# Minibinder variants against a DUF982 protein

The target is a DUF982 domain-containing protein from the Sinorhizobium/Ensifer group.

Target sequence: MHCFWWEKSVELELGETGGYRAVKSTREAVECLLLRWPQRDGHALAAAKRTCLQALDGKIKTEKARRAFIKAAEEAHISIRSQ

Starting binder: SQEAERRAAAEGTRIHDEAAGDPKMSPETVQRKLAQAIAALSFEPQVKIVIALLKYNAEELHAAKKKKGAGKRIKGLENVKQALLGLLTEILAQ

The predicted pose of the binder on its target:
């Protein structure tokens, strides 16, 4: 059982196919930031990686990681369908 | 290759379980063992394996915290969590 689900998922367009993916947890967000992100640099991207790692470590609330993830997506001009 | 990835994932699980049962094994030692297990892989499979191990670790921690007298196991699992996060940080720095 996983106790680290976000209360609200973030649906964003990642990848070349243009489909929307629902990101429901900080672990999923880290996967996106590290493996599926369209840019390799960015202030919000760096902050999201750091914030998500802190949340996985339990040092901050997962909502902070969720918000940082959204800001990184906005920085990268990724379409967000819901948040 | 897929075979190399499967072998590394299996070795990662073995190291996780060994360290979970040995709370005296430091997070630094666990991190080095895990890093060695994935060292031959490229960036993407390294990240996928570490994230999968973090999920597995979280499930095991959740289960252990339901049991009385599981203090040694909880400490071992927490050491592995720290090692996995440290390893992910190293991968990020590359």

All structures and effects on binding described here are computed, not measured.

## The hydrophobic patch around target V30 and L34

The first candidate carries L92F in binder helix 4, and its predicted binding is far stronger than the starting design's. Leucine rests against target L34, K49 and L53. Phenylalanine keeps these partners and also reaches V30, which suggests that the larger ring fills this mostly nonpolar patch more completely. Nearby, binder L88 picks up target V30, while binder I51 loses target E31. This candidate becomes the current lead.

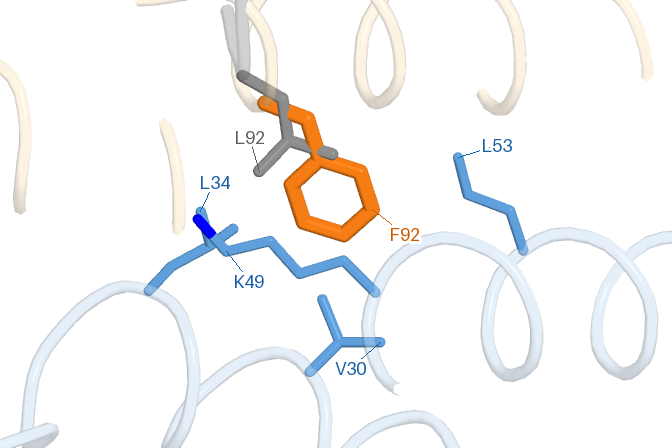
L92F with the old side chain in gray, the new one in orange, and target V30, L34, K49 and L53 in blue. Each close-up shows one of several predicted models, with close polar atoms joined by dashes; some don't hold up in repeat predictions, and the text doesn't count them.

## Helix 3, target R27 and the target's N-terminal loop

With I51L/A58E in helix 3, the modelled interaction gets stronger. Position 51 stays on target V30 but trades R27 for E31 as the side chain's branch point moves outward. Position 58 still touches target F4, and its new carboxylate forms a salt bridge with target R27. Either swap could be responsible, and both pass into the current lead.

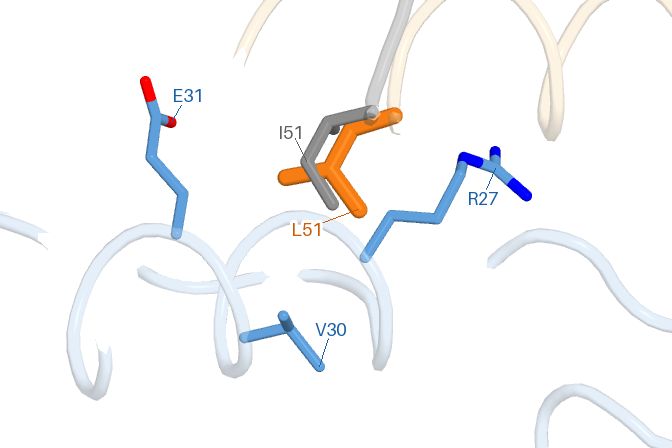
I51L beside target R27, V30 and E31.

L54V/E58A, in the same helix, makes predicted binding stronger. Binder L54 only grazes target R27 and L56, whereas the shorter valine settles against R27. Back as alanine, position 58 gives up the salt bridge and lies against target C3 and F4. Binder E59 and H62 gain target C3 and H2 respectively, though binder K81 loses its hydrogen bond to the backbone of target L56. Smaller side chains may let the helix sit closer to the target's loop. Both swaps are kept.

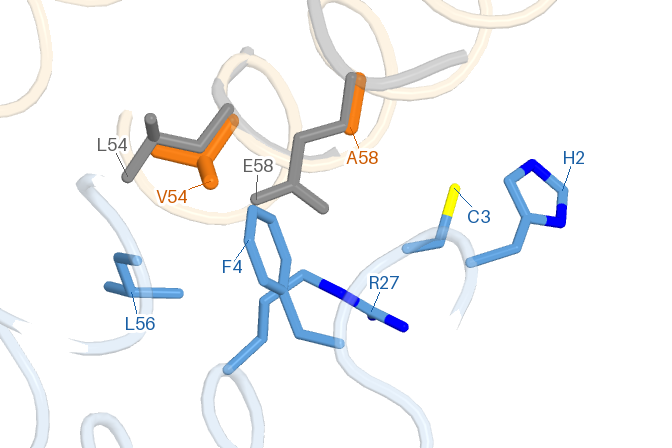
L54V/E58A with target H2, C3, F4, R27 and L56.

## Helix 4 and the helix 3 edge near target R36

T89V leaves predicted binding essentially unchanged. Threonine and valine are similar in shape, and each only brushes target L53 from helix 4, so replacing the hydroxyl with a methyl seems to offer little. The current lead keeps T89.

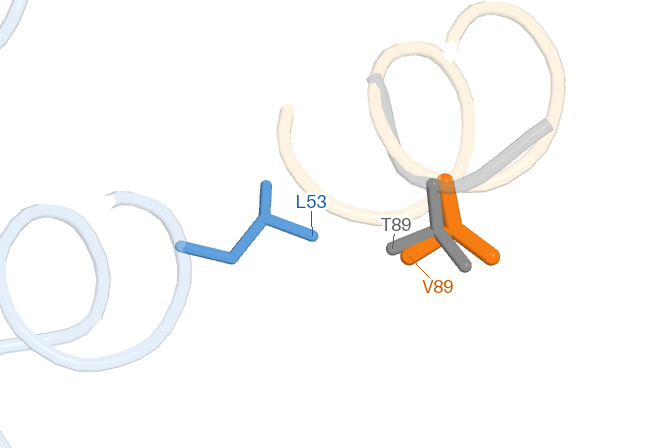
T89V near target L53.

The candidate with F92K is far inferior by the score. Phenylalanine nestles among target V30, L34, K49 and L53, but lysine finds no lasting partner. A flexible, positive side chain is probably a poor match for a nonpolar patch bordered by another lysine. Helix 3 is affected too: binder V54 loses target R27, and binder A58 and E59 lose target C3. F92 stays.

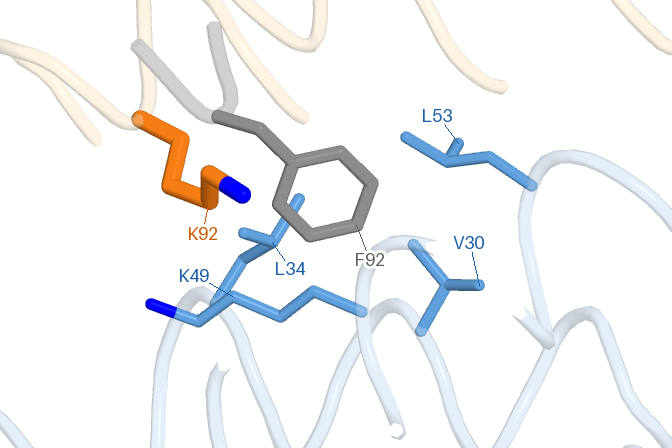
F92K with target V30, L34, K49 and L53.

For E59M/L85F, predicted binding is much weaker. In helix 3, methionine gives up the glutamate's contact with target C3 and merely skims M1. In helix 4, phenylalanine keeps the leucine's partners, target L56 and D57, and adds L53. Binder K81 gains a salt bridge to target D57, but binder Q82 loses its hydrogen bond to that residue and binder V54 leaves target R27. The ring may shift how the helices sit, although the swaps cannot be judged separately. Neither is kept.

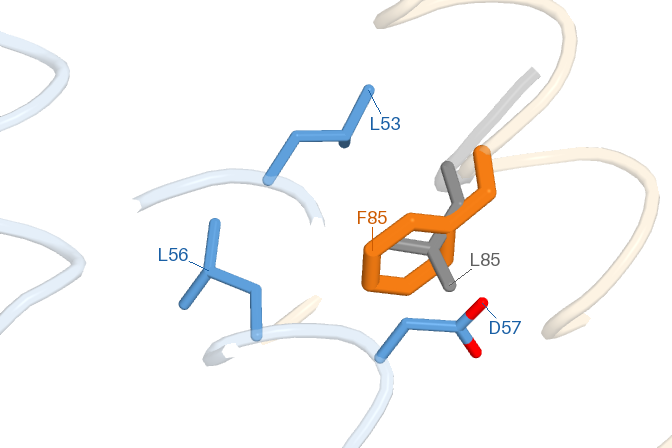
L85F beside target L53, L56 and D57.

E44R, a charge reversal in helix 3, scores about level with the current lead. Both side chains lie against target L35. The salt bridge to target R36 disappears, while binder K48 leaves the like-charged R36 and pairs with target E31. These changes may offset each other, and E44 is retained.

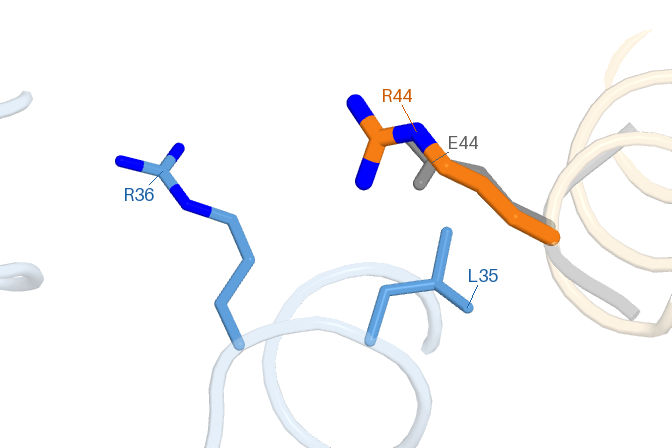
E44R next to target L35 and R36.

Under E44K/L85E, the modelled interaction gets far weaker. In the current lead, E44 meets target L35 and R36, and L85 meets target L56 and D57. The candidate cannot be placed reliably on the target, so its contacts are unknown. Since arginine is tolerated at 44, suspicion falls on E85, which would put a negative charge beside target D57, but that remains an inference. Both swaps are dropped.

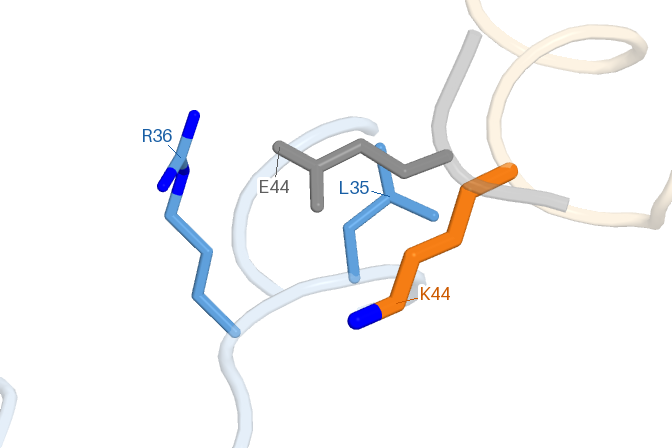
E44K with target L35 and R36.

L85S on its own gives much weaker predicted binding. Where leucine covers target L56 and D57, the small, polar serine hardly reaches D57. Binder Q82 loses its hydrogen bond to target D57, and binder A58 and E59 come away from target C3. The leucine's nonpolar bulk appears to help seat both helices, and it remains in the current lead.

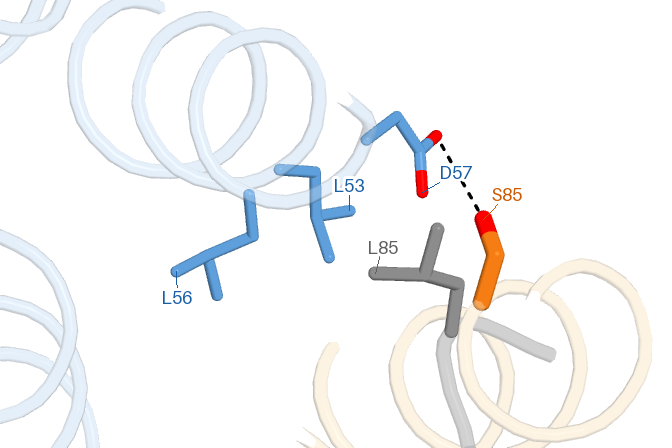
L85S with target L53, L56 and D57.

V54Y/F92E is inferior by the score. Tyrosine exchanges the valine's contact with target R27 for one with L56, including a hydrogen bond to its backbone. Glutamate at 92 keeps target L34 and K49, forming a salt bridge with the latter, but loses V30 and L53. Binder K81 and Q82 also let go of target D57. The new polar bonds apparently do not replace the lost aromatic packing, though the tyrosine may share the blame. The current lead is unchanged.

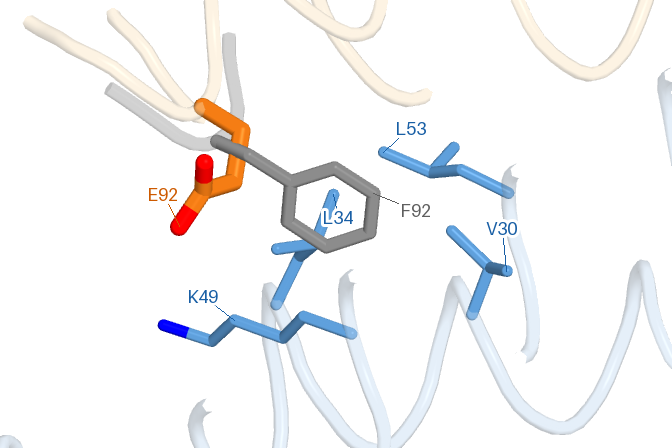
F92E among target V30, L34, K49 and L53.

## Around the rim of the interface and beyond

With L34F/E60N, the modelled interaction holds steady. Binder positions 34, in helix 2, and 60, in helix 3, make no persistent contact with the target before or after, which probably explains the indifference. Neither swap is carried forward.

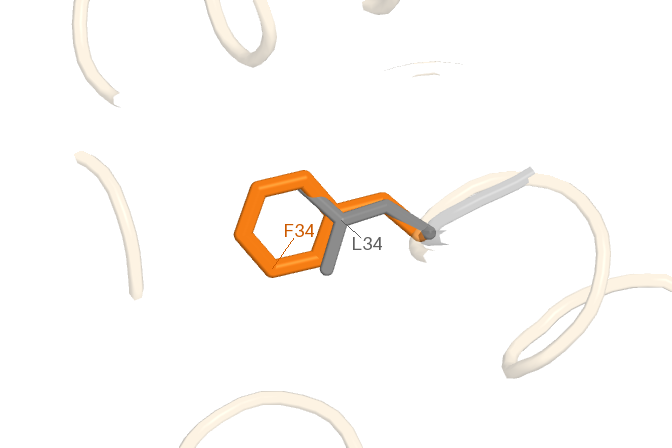
The binder's L34F swap, with no target residue near enough to draw.

I91F in helix 4 is superior by the score. Like isoleucine, the ring leans on target L34. Its neighbour, binder F92, now also reaches target L33, and binder K81 forms a salt bridge with target D57, while binder K48 slips off target L35. A broader nonpolar side chain may settle helix 4 more snugly on the patch. The swap joins the current lead.

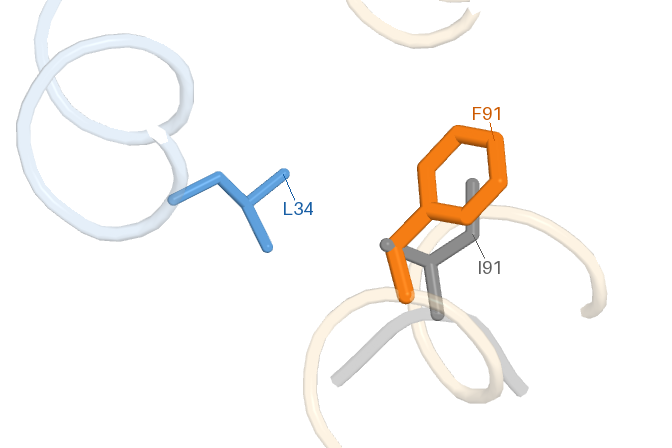
I91F against target L34.

Predicted binding is about the same after E44D. The shorter acid still touches target L35 but no longer bridges to R36. As with arginine at this position, the result suggests that this salt bridge contributes little. The current lead keeps glutamate.

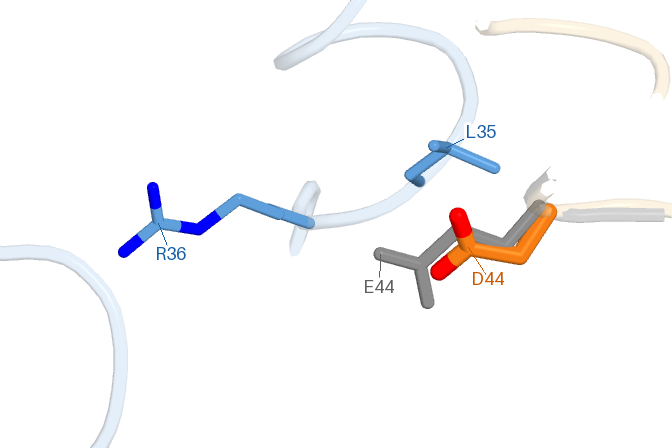
E44D beside target L35 and R36.

The modelled interaction gets weaker with E59K/L85F. Lysine at 59 loses target C3 and finds no stable replacement, while phenylalanine at 85 touches target L56 and D57 just as leucine does. As in E59M/L85F, binder Q82 loses its hydrogen bond to target D57, and binder K55 comes near the similarly charged target R27. The repetition hints that the ring fits poorly, but both candidates also alter position 59, so the cause stays open. Neither swap is adopted.

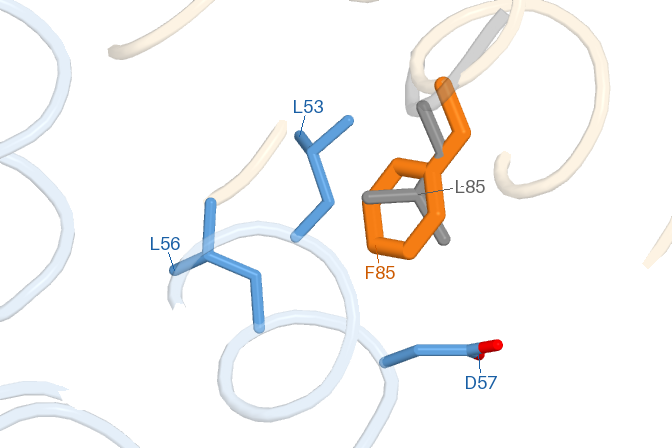
L85F with target L53, L56 and D57.

E5I/Q31E makes no appreciable difference to predicted binding. These binder positions lie in helices 1 and 2, and neither the old nor the new side chains engage the target consistently. The current lead stands.

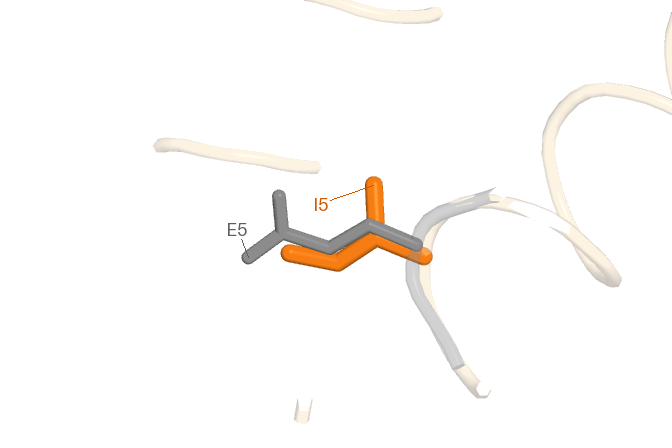
E5I on the binder, with no target residue within drawing range.

The Q31V/H62E candidate is on a par with the current lead by the score. Binder position 31 again stays out of the interface. In helix 3, H62 rests on target H2, whereas glutamate only grazes M1 and H2, so this peripheral contact seems dispensable. The swaps are set aside.

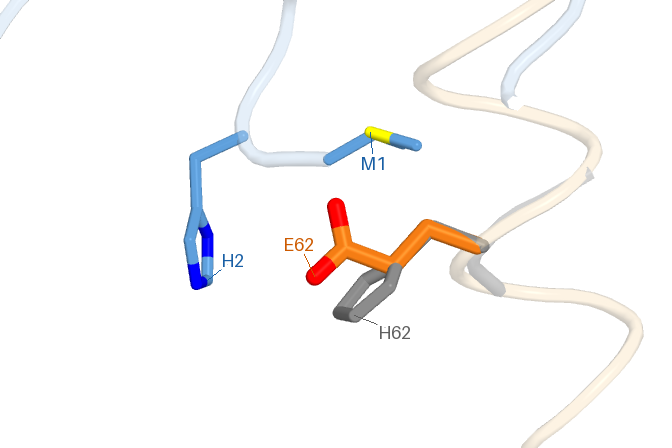
H62E near target M1 and H2.

With E3Q/E11A, predicted binding stays much as it is. The swaps remove negative charge from binder helix 1, where neither position has a steady target partner in either form. They are not taken up.

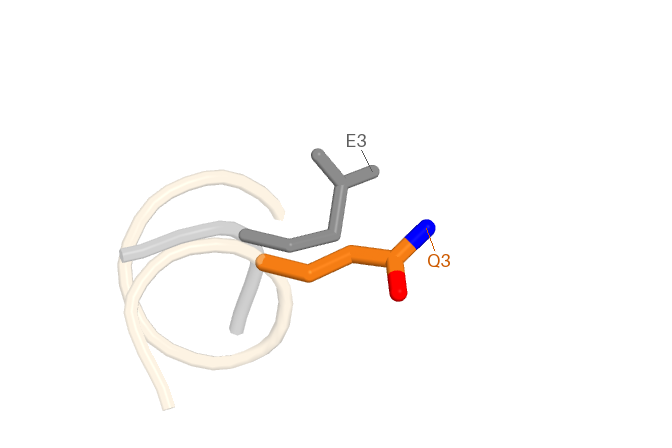
E3Q on the binder, with no target residue close enough to show.

## What the target wants from a binder

The best design overall is the I91F candidate, which differs from the start by I51L/L54V/I91F/L92F. Its predicted binding is far stronger than the start's, and its interface is modelled with confidence.

Final binder: SQEAERRAAAEGTRIHDEAAGDPKMSPETVQRKLAQAIAALSFEPQVKIVLALVKYNAEELHAAKKKKGAGKRIKGLENVKQALLGLLTEFFAQ

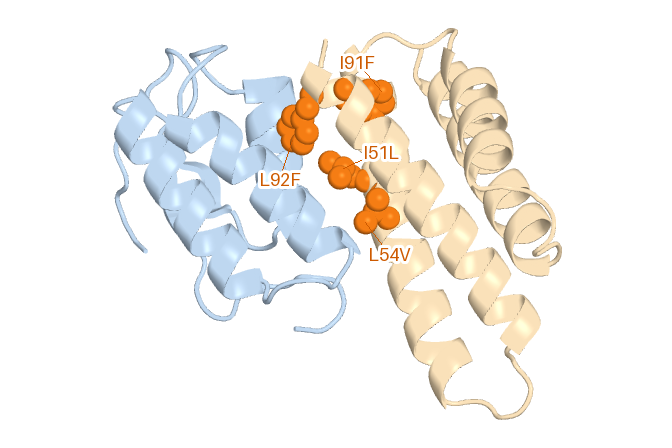
The whole final complex, with the target in pale blue, the binder in pale orange and the side chains that differ from the start as orange spheres.

Above all, the predictions favor a nonpolar face on binder helix 4. Phenylalanine is preferred at 92, among target V30, L33, L34, K49 and L53, and at 91, on target L34. Leucine suits position 85, against target L56 and D57, with binder K81 and Q82 providing polar partners for D57.

On helix 3, the favored combination is L51 on target V30 and E31, a compact V54 on target R27, and a small A58 on target F4, although none is tested alone. Binder F43 and V47 cover target L35 but are never varied. Position 44 tolerates aspartate or arginine, and the swaps at 60, 62, 89 and in helices 1 and 2 have little computed effect.

The predictions argue against charge at 92 and against a small polar residue at 85. An acid or an aromatic ring at 85, tyrosine at 54 and replacement of E59 also warrant caution, though they appear only in paired swaps. Overall, well-fitted nonpolar packing seems to matter more to predicted binding than added salt bridges.